The target is a GIY-YIG domain-containing protein from Chlorobium phaeobacteroides.

Target sequence: METSESTGPCSLYILYSEEADRYNAGISRDPYRRLVFHNSMERGFTSRYRPWKLLYVKEYPSRIEAQRAEKKVKSWKSRKMTEKVIKGELSV

Starting nanobody, numbered sequentially along the chain: QVQLVESGGGLVQAGDSLRLSCAASGRTSRILVMAWFRQAPGKEREFVAAIILFNGLTYYADSVRGRFTISKDNAKNTVNLRMNSLKSEDTAIYYCAARLFITVDPFDPEDDYNYWGQGTQVTVSS

Predicted structure:
């Protein structure tokens, strides 16, 4: 059963790993906790390329809107476009 | 780019309170953290307090914990530092700083801050 916590604002976030030279986009109600989680994970892709930095946060009124933005960013499969979002040169 | 302007410094007596403000202008949408640092005469600049803008999470140096409060004004890109129970050792130039990224270390080095204000003097006399 879903809790009332799933109905509030949600943010698009973008992480960067200098070690991997890679971006990682996602959504979360708490991007800071998400950053801590990715830097503390023992396994998986994100744990291999620690430390991760949080470079971008944009809050949306709902999870659905954040998901649409996340899908848009991921659909480009483009580092250049991701960097434009981070710099504020491209809105999502 | 980003400009930071501090205000609210002055001369006060030990035990007094004072409120500093830092207004950010320009391309402020990239700012993720705002912080206060201070530098006393003859000493290195030291971290005082920081706030993560999107969630309001705050961090304090041990020397000011419980006496100083950092807060943000959501509508104005302004961050405040309320300083209570001031001591002579709080005498310093106070600098506002802004950072464009977040790591898991709450006391990130000053070298990671991208923008700095010109500072405001706080003098606490006994």
């Amino acid at each position: 059963m879903e809790t009332s916590e799933s109905t509030g604002p949600c943010s698009l976030y973008i992480l960067y790993s200098e070690e991997a030279d890679r971006y990682n986009a996602g959504i979360s109600r708490d991007p800071y906790r998400r950053l801590v989680f990715h830097n503390s994970m023992e396994r998986g892709f994100t744990s291999r390329y620690r430390p991760w930095k949080l470079l971008y946060v944009k809050e949306y009124p709902s999870r659905i809107e954040a998901q649409r933005a996340e899908k848009k960013v991921k659909s480009w499969k483009s580092r250049k476009m991701t960097e434009k979002v981070i710099k504020g040169e491209l809105s999502v | 780019q980003v400009q930071l302007v501090e205000s609210g410094g002055g001369l006060v007596q030990a035990g007094d309170s004072l409120r500093l403000s830092c207004a950010a202008s320009g391309r402020t949408s990239r700012i993720l953290v705002m912080a206060w640092f201070r530098q006393a005469p003859g000493k290195e600049r030291e971290f005082v307090a920081a706030i993560i803008l999107f969630n309001g999470l705050t961090y304090y140096a041990d020397s000011v914990r419980g006496r100083f409060t950092i807060s943000k004004d959501n509508a104005k890109n302004t961050v405040n530092l309320r300083m209570n129970s001031l001591k002579s050792e709080d005498t310093a130039i106070y600098y506002c700083a802004a950072r464009l990224f977040i790591t898991v270390d709450p006391f990130d080095p000053e070298d990671d801050y991208n923008y700095w204000g010109q500072g405001t003097q706080v003098t606490v006399s006994s």

All structures and mutation effects here are computed predictions, not measurements.

In which direction does predicted binding move with Leu32Glu? In the starting binder, our first template, this CDR1 leucine rests against the target's Leu54 and Leu55.

Result: Sharply downward, so the template stays. The candidate has no reliable placement on the target. A charged carboxylate is probably costly to bury against two leucines.

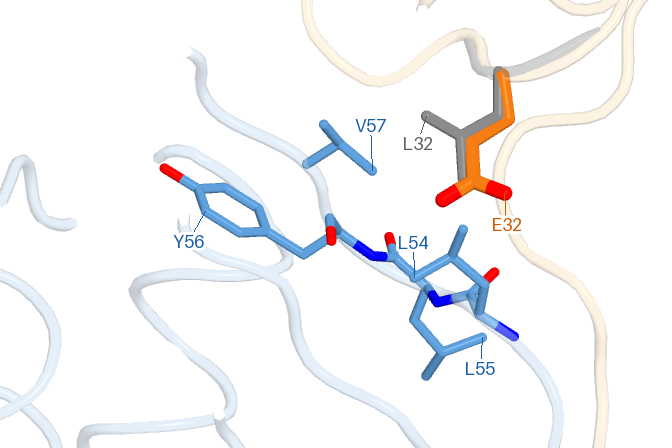
Leu32Glu overlaid on the template's pose near target Leu54 and Leu55, with the old side chain gray, the new one orange and target residues blue. Each close-up shows one of several predicted models, with close polar atoms joined by dashes; the description keeps to bonds found in a majority of the models.

Is Ile102Trp expected to enhance or reduce affinity? This CDR3 isoleucine touches the target's Tyr32, Leu35 and Leu54, and its backbone hydrogen-bonds to that of Leu54.

Result: Expected to reduce it greatly, and the mutation is dropped. No dependable complex emerges. With the backbone held so close to the target, there may be no room for an indole.

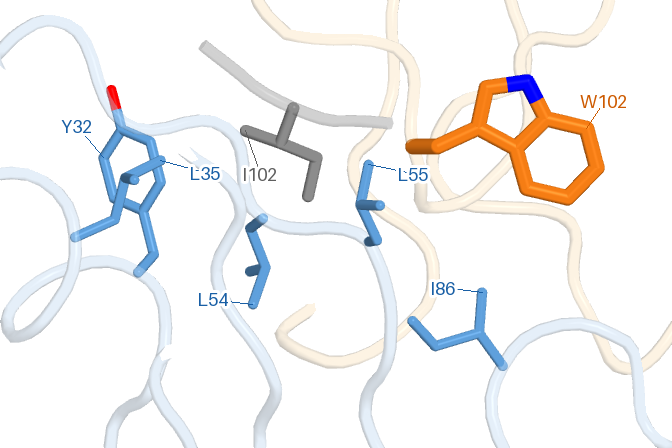
Ile102Trp overlaid on the template's pose near target Tyr32, Leu35 and Leu54.

Does Phe101Ile weaken the binder's modelled hold? The CDR3 phenylalanine lies against Lys53 and Leu55 on a target strand.

Result: Yes, severely, and Phe101 stays. The binding arrangement becomes uncertain. Isoleucine is also hydrophobic, so the loss suggests a need for the flat ring, which can cover leucine and the hydrocarbon stretch of lysine.

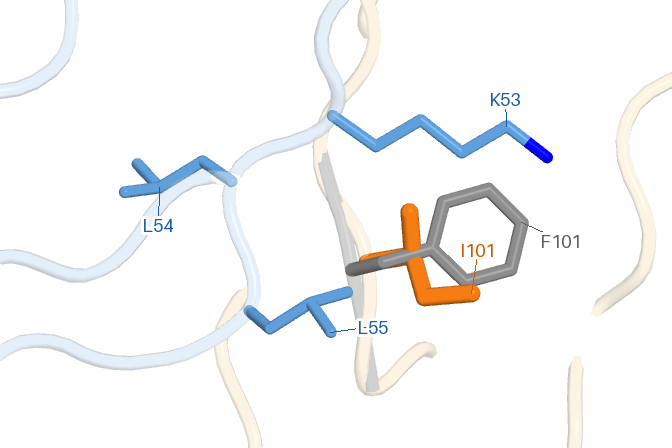
Phe101Ile with target Lys53, Leu54 and Leu55.

Is Leu57Asp + Tyr59Met + Phe101Leu + Ile102Leu likely to harm binding? In CDR2, Leu57 leans on the target's Tyr32 and Tyr59 hydrogen-bonds to it. Phe101 and Ile102 grip the target's strand from Lys53 to Leu55.

Result: Yes, it is predicted to be very harmful, and the set is discarded. The candidate finds no convincing position. It gives up a hydroxyl, adds a charge and reshapes both CDR3 contacts, so no single mutation can be blamed.

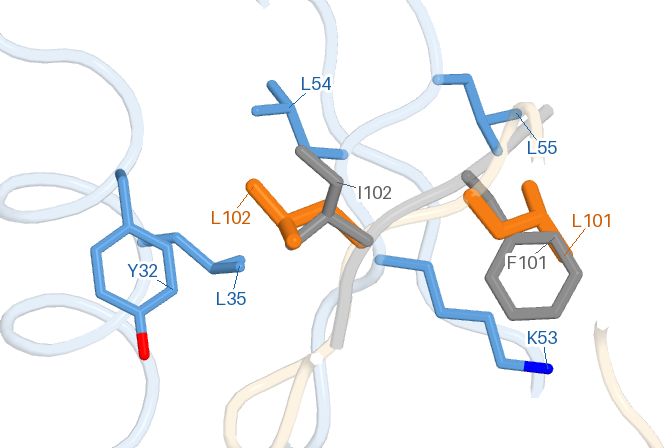
Ile102Leu and Phe101Leu with target Tyr32, Leu35, Lys53, Leu54 and Leu55.

Does Val104Thr tend to improve or spoil predicted binding? This CDR3 valine meets Leu35, Val36 and Asn39 on a target helix.

Result: It improves it, and this candidate becomes the template. Thr104 touches the target's Val36 and Asn39, though not Leu35 in this model. Threonine keeps valine's branched shape, and its hydroxyl may suit the partly polar surroundings, but no new hydrogen bond appears to explain the gain.

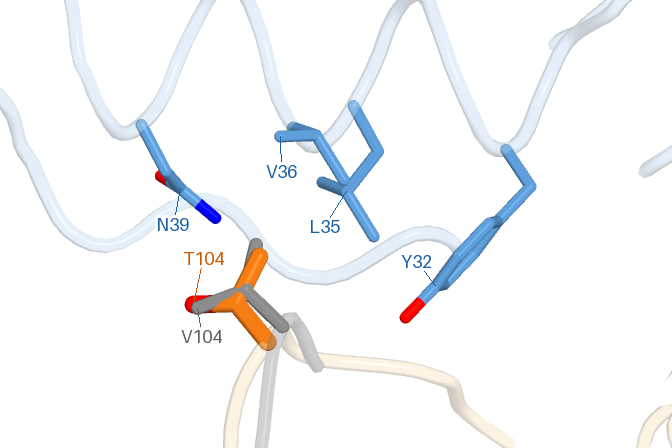
Val104Thr with target Leu35, Val36 and Asn39.

Which way does computed binding go with Ile102Phe? The binder's isoleucine still sits among the target's Tyr32, Leu35 and Leu54.

Result: Far downward, so Ile102 remains. The complex cannot be modelled with confidence. Phenylalanine fares as tryptophan did, which strengthens the inference that this site is too tight for a ring.

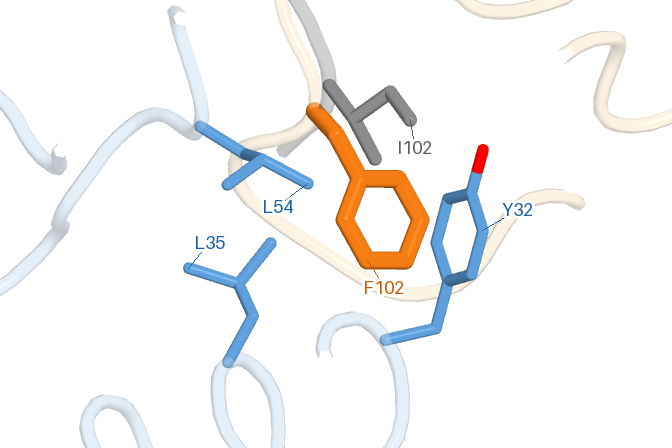
Ile102Phe with target Tyr32, Leu35 and Leu54.

Should we expect Phe54Trp to raise or lower affinity? This CDR2 phenylalanine nestles among the target's Pro31, Tyr32, Leu54 and Val57.

Result: It is expected to lower it greatly and is not kept. No trustworthy pose is found. The hydrophobic hollow seems closely matched to a phenyl ring, and the larger indole may not fit.

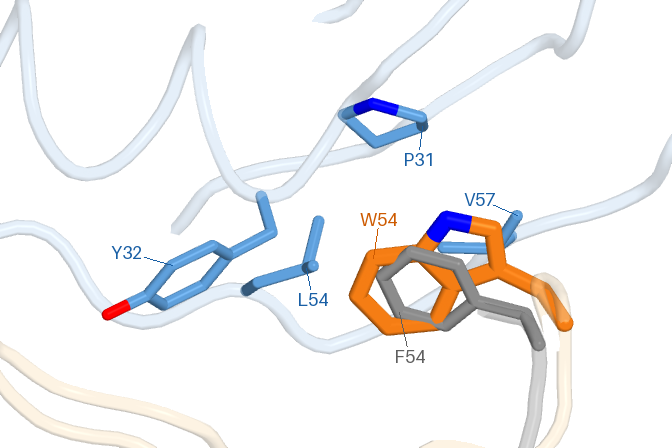
Phe54Trp with target Pro31, Tyr32, Leu54 and Val57.

Does Asp105Gly loosen the predicted hold on the target? This CDR3 aspartate makes no consistent contact with it.

Result: No, the modelled hold becomes firmer, and Gly105 joins Thr104 in the template. Glycine makes no lasting contact either, so the contacts do not explain the gain. Removing a charge or giving the loop more freedom might help neighboring residues settle.

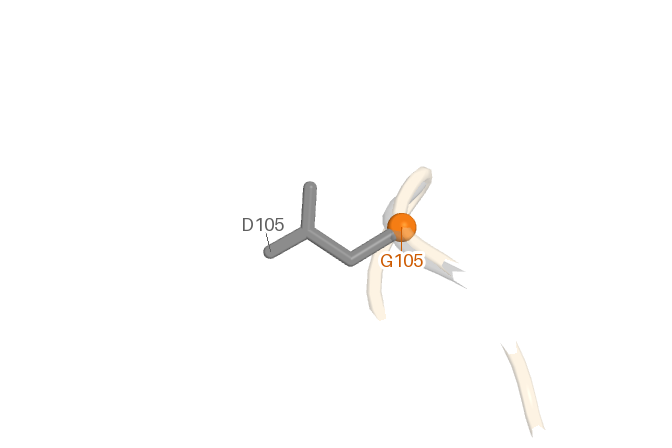
Asp105Gly, with no target residue close enough to be drawn.

Is Leu32Phe likely to be harmful to binding? The binder's leucine still lies against the target's Leu54 and Leu55.

Result: Yes, likely very harmful, and the template is unchanged. The prediction settles on no credible complex. Since both glutamate and phenylalanine do badly, this position appears to need a modest size as well as a nonpolar surface.

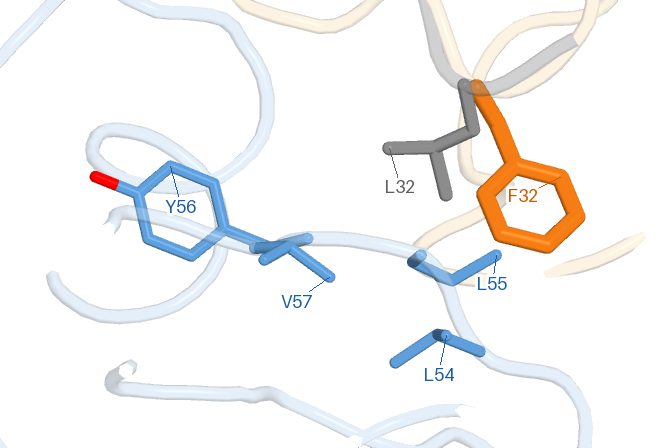
Leu32Phe overlaid on the template's pose near target Leu54 and Leu55.

Does Leu57Arg + Ile102Val + Thr104Val + Phe107Tyr improve or spoil modelled binding? The binder's Leu57 touches target Tyr32, and Ile102 touches target Tyr32, Leu35 and Leu54. In the current template, Thr104 reaches target Leu35, Val36 and Asn39, while Phe107 in CDR3 has no regular partner.

Result: It improves the prediction, and all four mutations enter the template. Arg57 still lies against the target's Tyr32. Val102 loses Leu35 but keeps Tyr32, Leu54 and the backbone hydrogen bond. Val104 meets Val36 and Asn39, and Tyr107 makes no stable contact. Elsewhere, the binder's Arg27 loses a salt bridge to target Glu89, its Leu32 leaves target Leu54, and its Thr103 leaves target Lys53.

Arginine can pair well with an aromatic ring, and valine may sit more easily in a tight site. Still, the contacts do not account for the gain, and no mutation can take the credit alone.

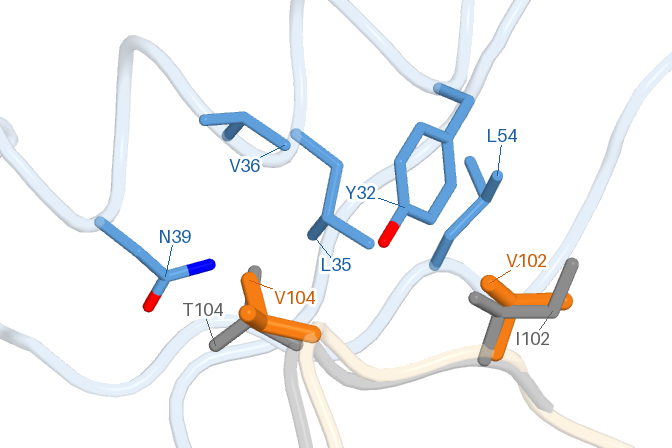
Ile102Val and Thr104Val with target Tyr32, Leu35, Val36, Asn39 and Leu54.

Where does predicted binding move with Val104His? The binder's restored valine rests on the target's Val36 and Asn39.

Result: Steeply downward, so Val104 stays. The binder shifts on the target, and His104 has no steady partner. Valine and threonine both work here, suggesting that the helix accommodates a small branched side chain better than a ring.

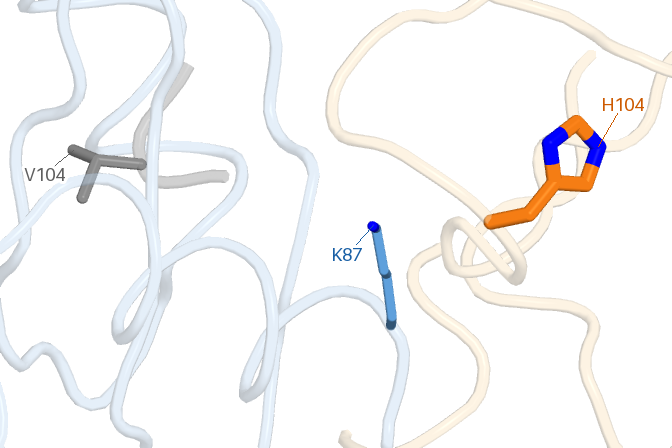
Val104His, with the old binder overlaid on the new pose and target Lys87 drawn.

Is Arg27Ile + Phe54Arg + Arg57Met + Tyr59Ser expected to enhance or reduce affinity? Arg27 in CDR1 only grazes the target's Glu89, and Phe54 fills its hydrophobic hollow. Arg57 and Tyr59 both engage the target's Tyr32.

Result: Expected to reduce it greatly, and none of these is retained. Ile27 just brushes the target's Lys87. Arg54 touches target Val57 and hydrogen-bonds to its backbone, but loses Pro31, Tyr32 and Leu54. Met57 and Ser59 make no sustained contact. All three CDR2 positions thus let go of the target's Tyr32, a plausible cause that one new hydrogen bond does not offset.

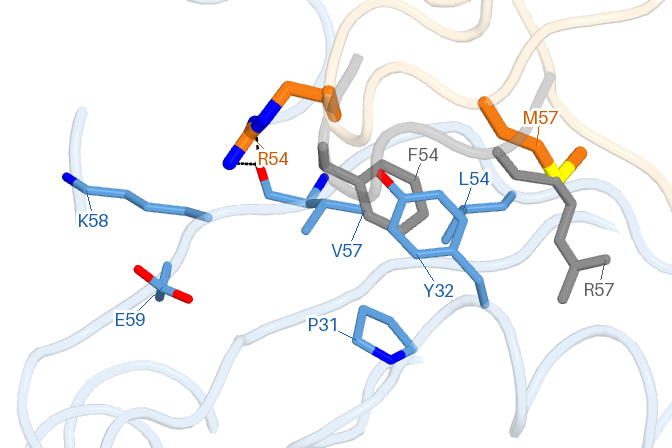
Phe54Arg and Arg57Met with target Pro31, Tyr32, Leu54 and Val57.

Does Phe54Leu + Tyr59Phe + Phe101Met + Val102Pro reduce the computed hold? The binder's Phe54 occupies the hollow beside target Tyr32, to which Tyr59 hydrogen-bonds. Phe101 now touches only target Lys53, and Val102 pairs its backbone with target Leu54.

Result: Yes, drastically, and the template stands. The candidate cannot be placed reliably. Two phenylalanine rings, a hydroxyl and a backbone NH are removed together, and any of these losses could contribute.

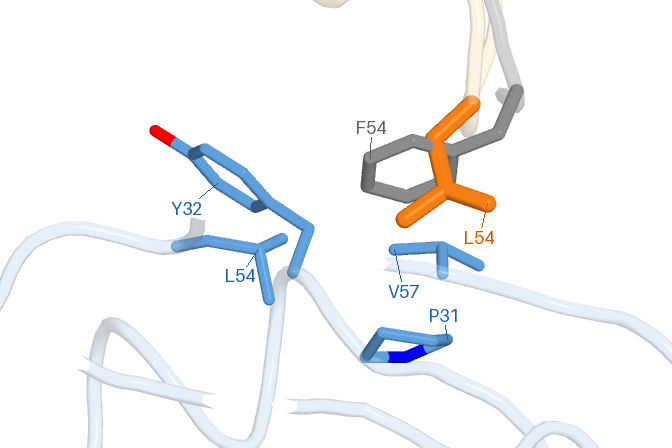
Phe54Leu overlaid on the template's pose near target Pro31, Tyr32, Leu54 and Val57.

Is Arg30Lys likely to hurt binding? This CDR1 arginine lies against the target's Lys87.

Result: No, it is predicted to be about neutral, and the template keeps Arg30. Lys30 lightly touches the target's Ile86 and Lys87, while the binder's Arg27 regains its salt bridge to target Glu89. Either long, positively charged side chain seems acceptable, perhaps because the weaker contact and the recovered bridge balance out.

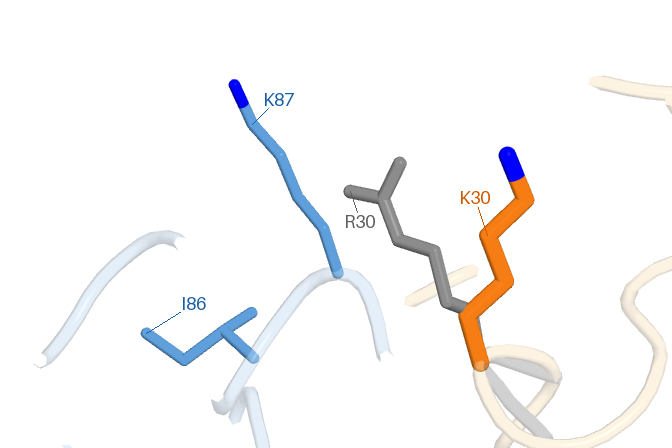
Arg30Lys with target Ile86 and Lys87.

Does Arg57Trp + Tyr59Phe + Phe101Met + Val104Phe tend to help or spoil predicted binding? The binder's Arg57 and Tyr59 contact target Tyr32, Phe101 covers target Lys53, and Val104 meets target Val36 and Asn39.

Result: It spoils it badly, and the set is left behind. No well-defined complex results. A ring at binder position 104 recalls the histidine candidate, but the other three mutations could matter just as much.

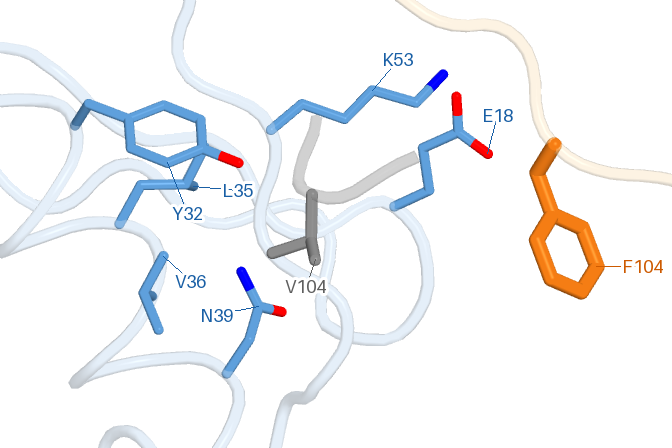
Val104Phe overlaid on the template's pose near target Leu35, Val36 and Asn39.

In which direction does modelled binding move with Val102Pro alone? The binder's valine touches the target's Tyr32 and Leu54 and shares a backbone hydrogen bond with the latter.

Result: Strongly downward, so Val102 is retained. The binder's position becomes doubtful. Proline has no backbone NH to donate and restricts the chain's angles, either of which could disrupt pairing with the target strand.

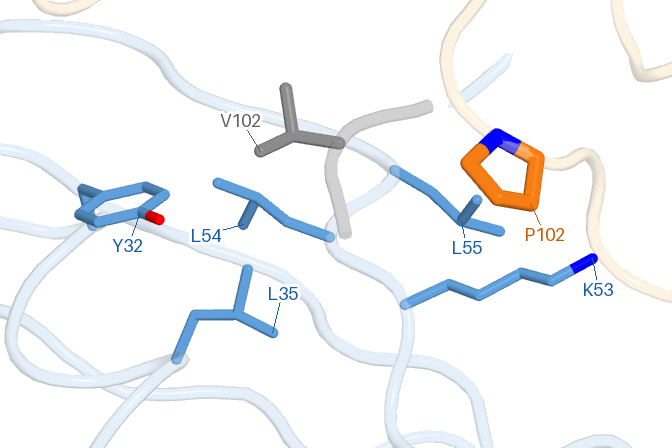
Val102Pro overlaid on the template's pose near target Tyr32, Leu35 and Leu54.

Is Phe101Met alone expected to strengthen or weaken affinity? The binder's phenyl ring rests on the target's Lys53.

Result: Expected to weaken it greatly, and Phe101 stays. The prediction offers no secure placement. Neither flexible methionine nor branched isoleucine can stand in here, which points to a need for the ring's flat, rigid surface. This mutation alone could also account for the poor showing of both combinations that contain it.

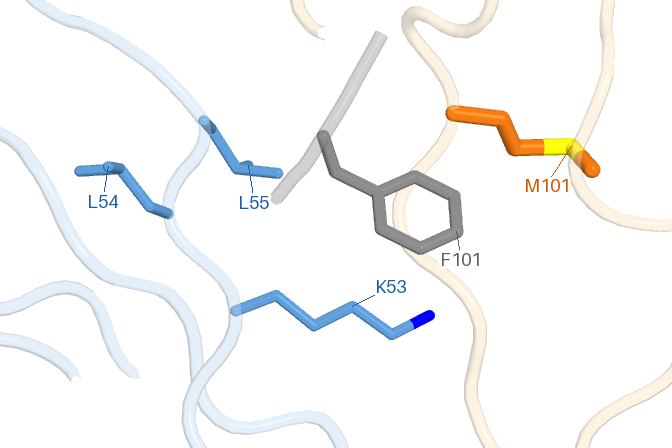
Phe101Met overlaid on the template's pose near target Lys53, Leu54 and Leu55.

The best design overall carries Leu57Arg + Ile102Val + Asp105Gly + Phe107Tyr, with position 104 back at its original valine. Its interface is modelled with confidence, and it is predicted to bind far better than the starting nanobody.

Final sequence: QVQLVESGGGLVQAGDSLRLSCAASGRTSRILVMAWFRQAPGKEREFVAAIILFNGRTYYADSVRGRFTISKDNAKNTVNLRMNSLKSEDTAIYYCAARLFVTVGPYDPEDDYNYWGQGTQVTVSS

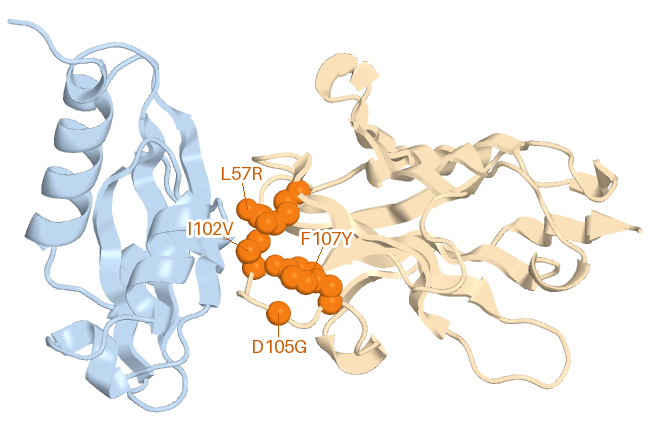
The whole final complex, with the target pale blue, the binder pale orange and side chains that differ from the start as orange spheres.

The predictions favor a binder that closely fits the target's Tyr32 and the nearby strand from Lys53 to Val57. In CDR2, they favor Phe54 in the hydrophobic hollow, with Ile52, Arg57 and a hydrogen-bonding Tyr59 around the target's Tyr32, although those three are never varied alone. In CDR3, they favor Phe101 against target Lys53, valine or isoleucine at 102 with its backbone bonded to target Leu54, and valine or threonine at 104 against target Val36 and Asn39. Glycine is preferred to aspartate at binder position 105. In CDR1, they favor Leu32 against target Leu55 and accept arginine or lysine at 30.

The changes to avoid in the binder, by these predictions, are rings at 32, 102 and 104, glutamate at 32, proline at 102, tryptophan at 54, and aliphatic replacements for Phe101. Hydrophobicity alone does not appear to satisfy this target, since size and shape matter at each of these sites.